Student: The target is a DUF3293 domain-containing protein from Chitinibacteraceae: MQVLTVAQLEHRFGAAYRATCYRVPDWGVGIRIDARHPPLDRLLAAQGASCWAVVSASNPYSAAQLCAHENRARQQNLIDAVARLGYRCLDAVGEPDTADWAPEPALLVLDLPRAEALQLGQRFEQNAVLHGEVGGPAQLLWCPRSA

The starting design is a 94-residue minibinder: MTEEEVKEKIKEAIREIKRALEKGDGPGFMMLMGAFSVEAYNLLVENPDVPIPTLEELEEWFAEEMDLTEKQLAFLREQYYQLVKEVEEERRKQ

Modelled complex:
């Protein structure tokens, strides 16, 4: 199995991620890659957070199409993992710009550092995670593929 | 693997895209195409004597399983050209 470069991952998946709004329903905000989000920044700052990540657990590498109860179990495992690491989180959902697929459950994790966000996405076999500093742009980060 | 075996694995991967879209509770076409492209790349690199399918063959195989919109066809063509470039580059290193 070949190790994909960042350019190859961006080419294959980047457009799909950029065509998605990552909503945080309890806070009424949406997140888009490469944009800054002042309403999100204010809410994070009010919680004393300095950075954030959006991580999902559904359908490993967008290739394995798991049933609904398996994906719910993966989401619960993600919630439990975040709690064991000691981070606060909120429900998030990836909503596609078109109606051609279902919204994807995700998690907004407060204060999750960049390296830990990548490790968590890798653990849950995800192509990518979102990460940002409060006040900075939302970044798309490509997770390393496990052997 | 033989040419026919590789082609059948690619066709089965397309059927998996069809099944995923019919379920409607998971990733959309663009994300599924990305995953398909990874699988196709690995198959073609691991079997360097197998001819890379033509765009016409690949479009025909997709058309057997699903009705693609013009936007989806444009995306498939873009993904195909990049796939071929990547496979040819990697095969030259072998």
């Amino acid at each position: 199995m070949q190790v994909l470069t960042v350019a190859q991952l961006e080419h294959r998946f980047g457009a799909a991620y950029r065509a998605t709004c990552y909503r945080v329903p309890d806070w009424g905000v949406g997140i888009r890659i490469d944009a800054r989000h002042p309403p999100l920044d204010r809410l994070l700052a009010a919680q004393g957070a300095s950075c954030w990540a959006v991580v999902s657990a559904s359908n490993p590498y967008s290739a394995a199409q798991l049933c609904a109860h398996e994906n719910r179990a993966r989401q619960q495992n993600l919630i439990d993992a975040v709690a064991r690491l000691g981070y606060r989180c909120l429900d998030a959902v990836g909503e596609p710009d078109t109606a051609d697929w279902a919204p994807e459950p995700a998690l907004l994790v407060l204060d999750l550092p960049r390296a830990e966000a990548l490790q968590l996405g890798q653990r849950f076999e995800q192509n990518a995670v979102l990460h940002g500093e409060v006040g900075g742009p939302a970044q798309l980060l490509w997770c390393p593929r496990s052997a | 693997m033989t040419e026919e075996e590789v082609k059948e694995k690619i066709k089965e991967a397309i059927r998996e895209i069809k099944r995923a879209l019919e379920k409607g509770d998971g990733p959309g076409f663009m994300m599924l195409m990305g995953a398909f492209s990874v699988e196709a790349y690995n198959l073609l690199v691991e079997n360097p004597d197998v001819p890379i399918p033509t765009l016409e063959e690949l479009e025909e195989w997709f058309a057997e399983e699903m009705d693609l919109t013009e936007k989806q066809l444009a995306f498939l063509r873009e993904q195909y050209y990049q796939l071929v470039k990547e496979v040819e580059e990697e095969r030259r290193k072998q």

Where do they meet?

Tutor: Binder helix 2 lies against the target's N-terminal stretch, the helix bearing Arg12 and Phe13, and the loop around Ser62. Binder helix 1 reaches target Gln65, while helix 4 meets target Gln8, His11 and Arg12. All structures and effects on binding here are computed predictions, presumably reasonable but not measured.

Student: Taking that design as the baseline, what about Asp25Lys? This binder loop residue only grazes target Ala68 and Ala102.

Tutor: It is expected to make little difference, so the baseline stays. The lysine just brushes target Gln65 and Ala102, suggesting that charge matters little here.

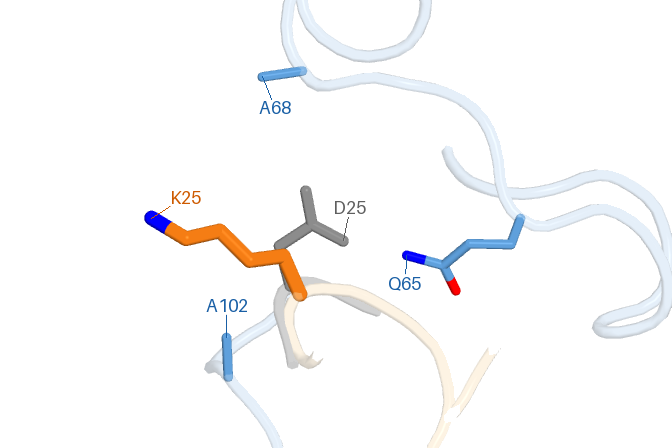
Asp25Lys near target Gln65, Ala68 and Ala102, with the old side chain gray, the new one orange and target residues blue. In every panel, a dashed line is a polar contact in that particular model; a bond that most other predictions lack is treated as absent in the text.

Student: And Gly24Asn/Met31Phe/Gln82Glu? The glycine skims target Ala102, the methionine rests on target Ala16, Tyr17 and Ser62, and the glutamine meets target His11.

Tutor: Predicted stability is about the same, and none is kept. Asn24 skims target Asp100 through Ala102, and Phe31 adds target Trp101. Glu82 loosens from target His11, which gains a hydrogen bond from binder Glu86 as that residue leaves target Gln8. Gains and losses may cancel.

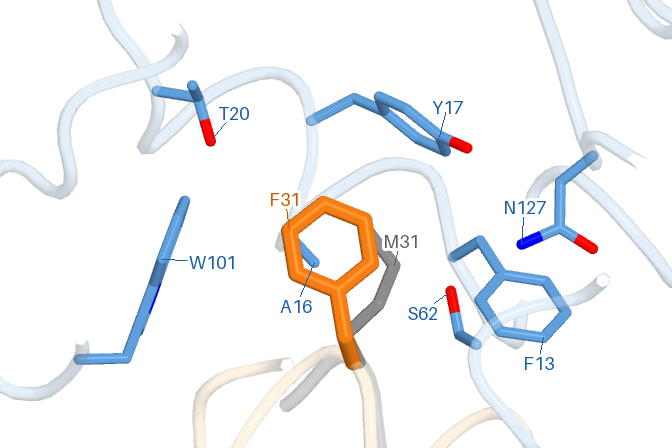
Met31Phe among target Ala16, Tyr17, Ser62 and Trp101.

Student: What about Ala20Ser/Asp25Lys/Val38Tyr? Besides the loop aspartate, this changes helix 1's Ala20, against target Gln65, and helix 2's Val38, against target Leu4 and Phe13.

Tutor: This candidate is predicted to stabilize the complex greatly and becomes the baseline. Ser20 hydrogen-bonds to target Gln65's backbone. Tyr38 bonds to target Gln2's backbone and lies against target Leu4 and Arg145. Binder Lys23 and Gly26 also gain bonds to target Gln65, and binder Glu16 meets target Ala64. Anchoring two separate patches may explain the gain, though no substitution can take sole credit.

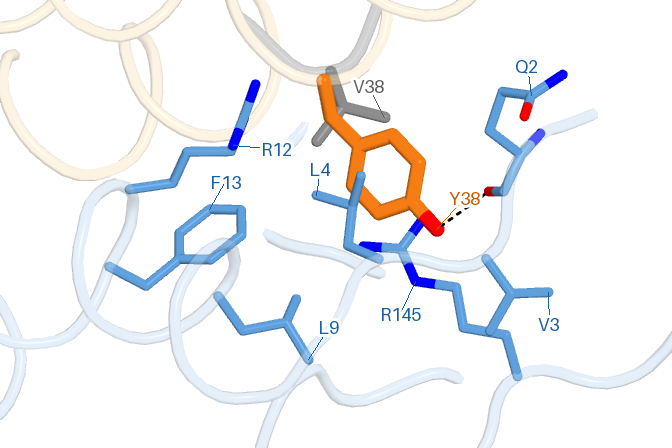
Val38Tyr beside target Gln2, Leu4, Phe13 and Arg145.

Student: How does Asn42Asp/Val45Ile fare? Both helix 2 residues touch target Gln2, and the asparagine also bonds to its backbone and meets target Met1.

Tutor: The pair is expected to help and is carried forward. Those contacts persist, while binder Tyr38 gains contact with target Met1 and binder Glu46 loses its bond there. Aspartate might suit the positive amino terminus, or isoleucine might pack more fully, but the contacts don't settle it.

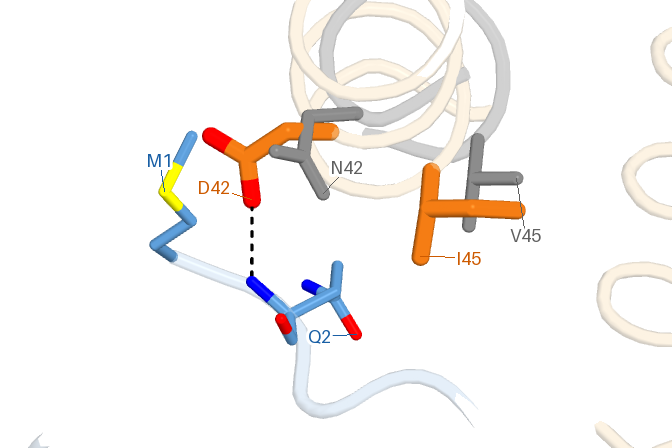
Asn42Asp/Val45Ile next to target Met1 and Gln2.

Student: And Tyr38Arg? The tyrosine now touches target Met1, Gln2, Leu4 and Arg145.

Tutor: That is expected to hurt badly, so tyrosine stays. Arginine keeps the bond to target Gln2 but packs less widely and brings positive charge near target Arg145, probably causing repulsion.

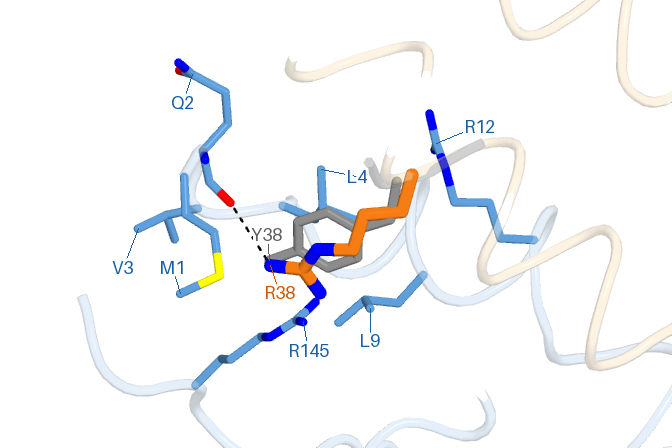
Tyr38Arg with target Met1, Gln2, Leu4 and Arg145.

Student: What of Gly24Ala/Asp42Ala/Glu86Asp? Gly24 grazes target Ala102, Asp42 holds target Met1 and Gln2, and helix 4's Glu86 touches target Gln8 and forms a salt bridge with target Arg12.

Tutor: It is predicted to destabilize the complex severely and is dropped. No reliable arrangement emerges, so new contacts are unknown. Alanine cannot make Asp42's hydrogen bond, and the shorter Asp86 may not reach target Arg12.

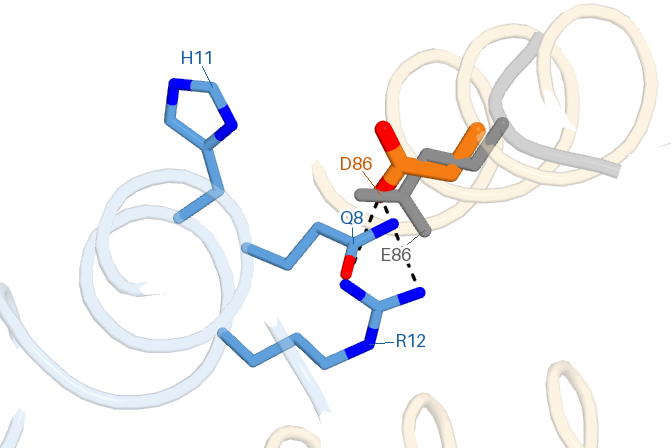
Glu86Asp near target Gln8, His11 and Arg12.

Student: How about Pro27Ala/Gly34Leu/Ile45Ser? The loop proline nestles among target Asn59, Ser62, Ala64 and Gln65. In helix 2, Gly34 skims target Arg12 and Phe13, and Ile45 meets target Gln2.

Tutor: Together they are expected to hurt greatly, and the baseline stands. The binder sits differently, with Ala27 grazing target Ala115 and Gln119, Leu34 against target Pro144, and Ser45 lacking a steady partner. Lost packing or added bulk could displace it.

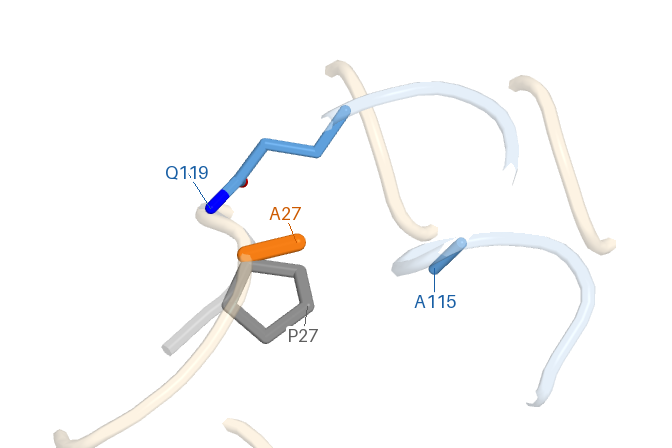
Pro27Ala near target Ala115 and Gln119, with the old binder laid onto the new pose.

Student: And Phe29Lys/Tyr38Gln/Glu86Ser? Helix 2's Phe29 brushes target Asp100, Tyr38 grips the target's N-terminal stretch, and Glu86 pairs with target Arg12.

Tutor: Strong destabilization is predicted, so none is kept. The binder cannot be placed with confidence. Removing both the tyrosine ring and the salt bridge is a plausible cause.

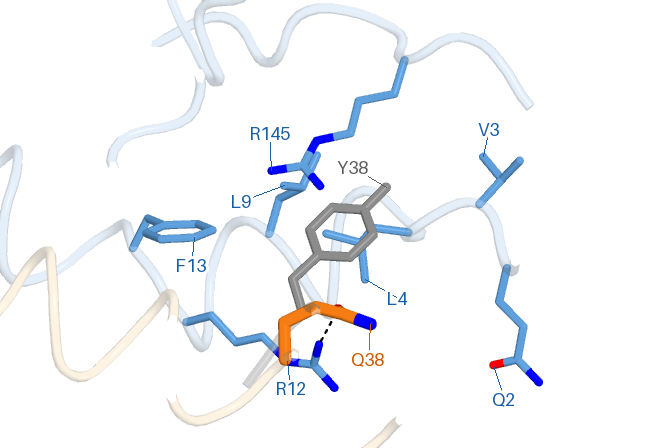
Tyr38Gln among target Gln2, Leu4 and Arg145.

Student: What about Phe29Tyr/Leu83Pro? The originals only lightly touch target Asp100 and Arg12, respectively.

Tutor: This candidate is expected to hurt severely and is set aside. Its placement is uncertain, but proline lacks the backbone hydrogen a helix needs and may distort binder helix 4.

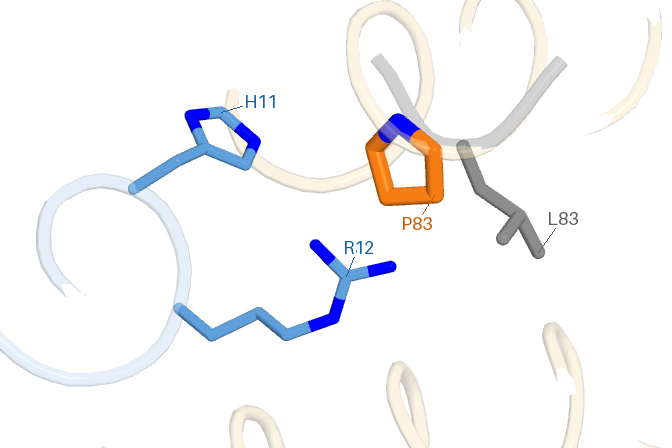
Leu83Pro beside target His11 and Arg12.

Student: And Asp42Pro/Leu83Phe? The aspartate bonds to target Gln2's backbone, while the leucine skims target Arg12.

Tutor: They are predicted to destabilize the complex greatly, leaving the baseline in place. There is no dependable pose to read. Proline removes a hydrogen-bonding side chain and may bend helix 2, while phenylalanine could crowd its neighbors.

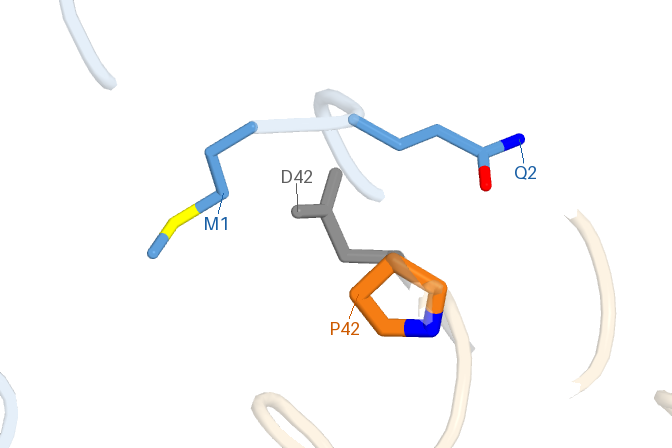
Asp42Pro next to target Met1 and Gln2.

Student: What does Tyr38Leu do, replacing the ring that lies against target Met1, Gln2, Leu4 and Arg145?

Tutor: It is expected to hurt and isn't adopted. Leucine settles against target Leu4, Arg12 and Phe13, and binder Met31 also meets that phenylalanine, but binder positions 38 and 42 both lose their bonds to target Gln2. Binder Lys25 slips from target Ala102 too. Hydrophobic packing alone apparently cannot replace tyrosine's reach and polar tip.

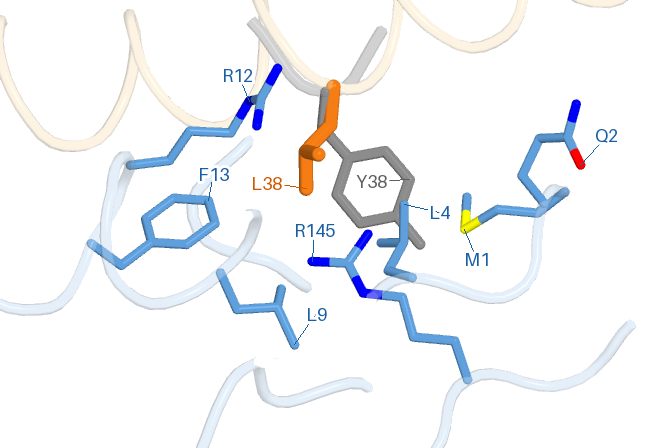
Tyr38Leu with target Gln2, Leu4, Arg12 and Phe13.

Student: And Ile45Leu, where the isoleucine leans on target Gln2?

Tutor: Essentially no change is predicted, so isoleucine remains. Leucine keeps that contact, although binder Lys25 loses its packing with target Ala102. Either branching pattern seems to fit.

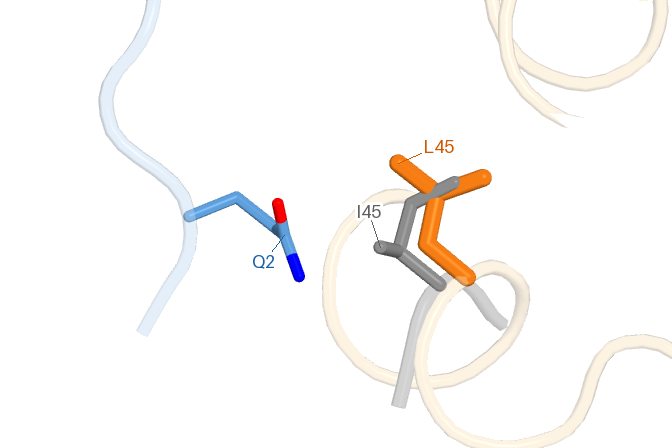
Ile45Leu beside target Gln2.

Student: How about Ala35Arg? This helix 2 alanine sits against target Ala63.

Tutor: That substitution is predicted to destabilize the complex sharply and is discarded. No trustworthy placement results. A long, charged side chain probably cannot fit where the helix approaches the target loop so closely.

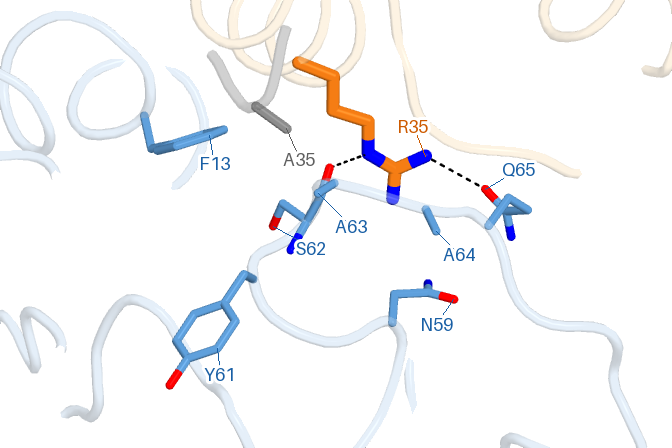
Ala35Arg among target Phe13, Ser62, Ala63 and Ala64.

Student: What about Gly34Gln, at the glycine that skims target Arg12 and Phe13?

Tutor: It is expected to hurt, so glycine stays. The binder shifts, and Gln34 meets target Pro144, as Leu34 does. This suggests that the baseline arrangement leaves little room for a sizable side chain here.

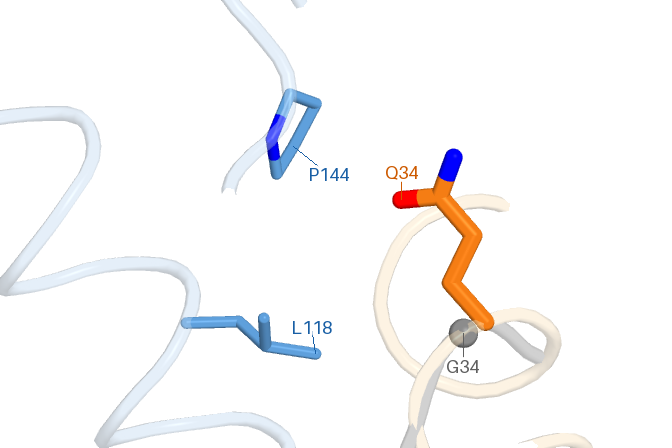
Gly34Gln near target Leu118 and Pro144, with the old binder laid onto the new pose.

Student: And Glu86Lys? The glutamate touches target Gln8 and pairs with target Arg12.

Tutor: A large destabilization is predicted, and glutamate is retained. The new contacts are uncertain, but reversing the charge likely turns attraction to target Arg12 into repulsion. The candidates containing Asp86 or Ser86 are also consistent with that bridge mattering.

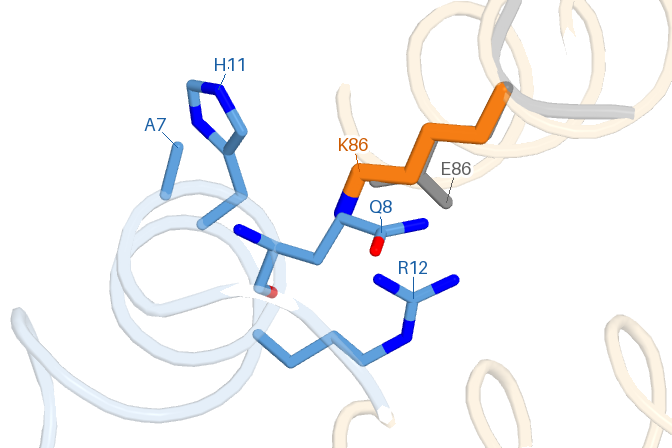
Glu86Lys near target Gln8, His11 and Arg12, with the variant laid onto the earlier design's pose.

Student: What of Glu16Arg/Lys25Ala? Binder Glu16 rests on target Ala64, while Lys25 touches target Ala102 and bonds through its backbone to target Gln65.

Tutor: The pair is expected to be roughly neutral and isn't kept. Arg16 finds no lasting partner, and Ala25 only grazes target Gln65 and Ala102. Both original side chains appear dispensable.

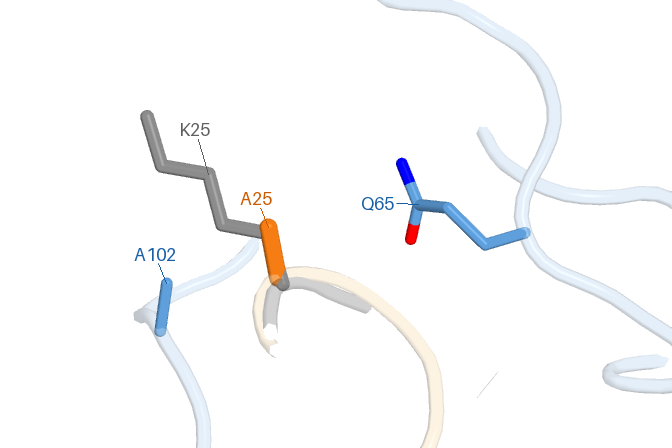
Lys25Ala beside target Gln65 and Ala102.

Student: And Ala35Gly/Tyr38Phe? The alanine meets target Ala63, and the tyrosine bonds to target Gln2's backbone.

Tutor: This candidate is expected to hurt greatly, so the baseline holds. Its position on the target is unresolved. Phenylalanine lacks the bonding hydroxyl, while glycine removes a packing methyl and can loosen a helix. Either or both could be responsible.

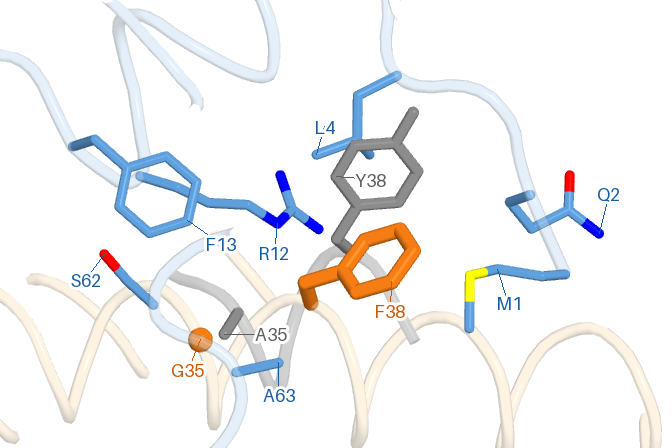
Ala35Gly/Tyr38Phe with target Gln2, Leu4, Ala63 and Arg145.

Student: What about Gly26Ser? This loop glycine bonds through its backbone to target Gln65.

Tutor: It is predicted to stabilize the complex and joins the baseline. Ser26 bonds through its backbone to target Asn59, touches target Ala102 and hydrogen-bonds to target Glu104. Binder Lys25 also gains a backbone-to-backbone bond with target Ala102. The small hydroxyl side chain probably helps fasten the loop without crowding it.

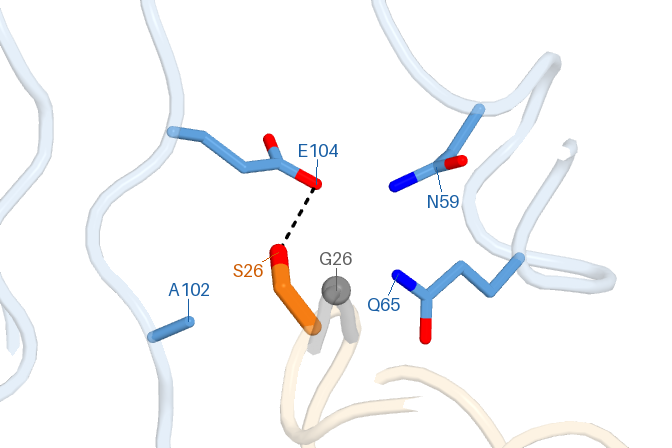
Gly26Ser among target Asn59, Gln65, Ala102 and Glu104.

Student: Which design comes out best overall?

Tutor: The one carrying Ala20Ser/Asp25Lys/Gly26Ser/Val38Tyr/Asn42Asp/Val45Ile, which has a confidently modelled interface and is predicted to form a far more stable complex than the start: MTEEEVKEKIKEAIREIKRSLEKGKSPGFMMLMGAFSYEAYDLLIENPDVPIPTLEELEEWFAEEMDLTEKQLAFLREQYYQLVKEVEEERRKQ

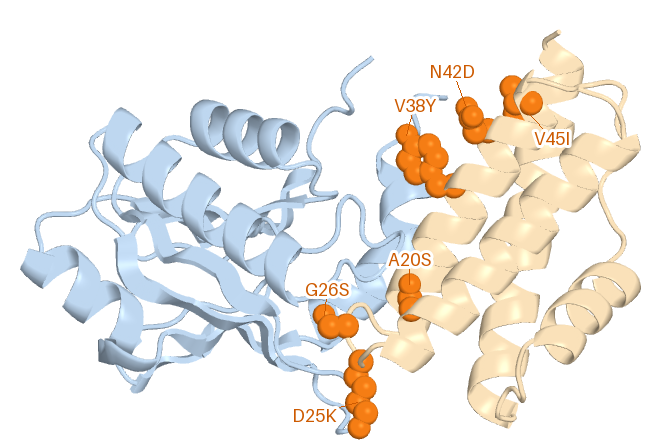
The final complex, with the target pale blue, the binder pale orange and side chains that differ from the start as orange spheres.

Student: So what does this target want from a binder?

Tutor: The predictions favor tyrosine at binder position 38, combining broad packing with a hydrogen bond to target Gln2's backbone, supported by Asp42 and isoleucine or leucine at 45. They favor Glu86 opposite target Arg12, and small polar side chains toward the target loops: Ser26 and, less certainly, Ser20. Between these anchors, binder Pro27 and Met31 supply packing, while Gly34 and Ala35 seem to need to stay small. Binder positions 16 and 25 look tolerant. The predictions argue against positive charge at 38 or 86, bulk at 34 or 35, and probably proline within helices 2 and 4.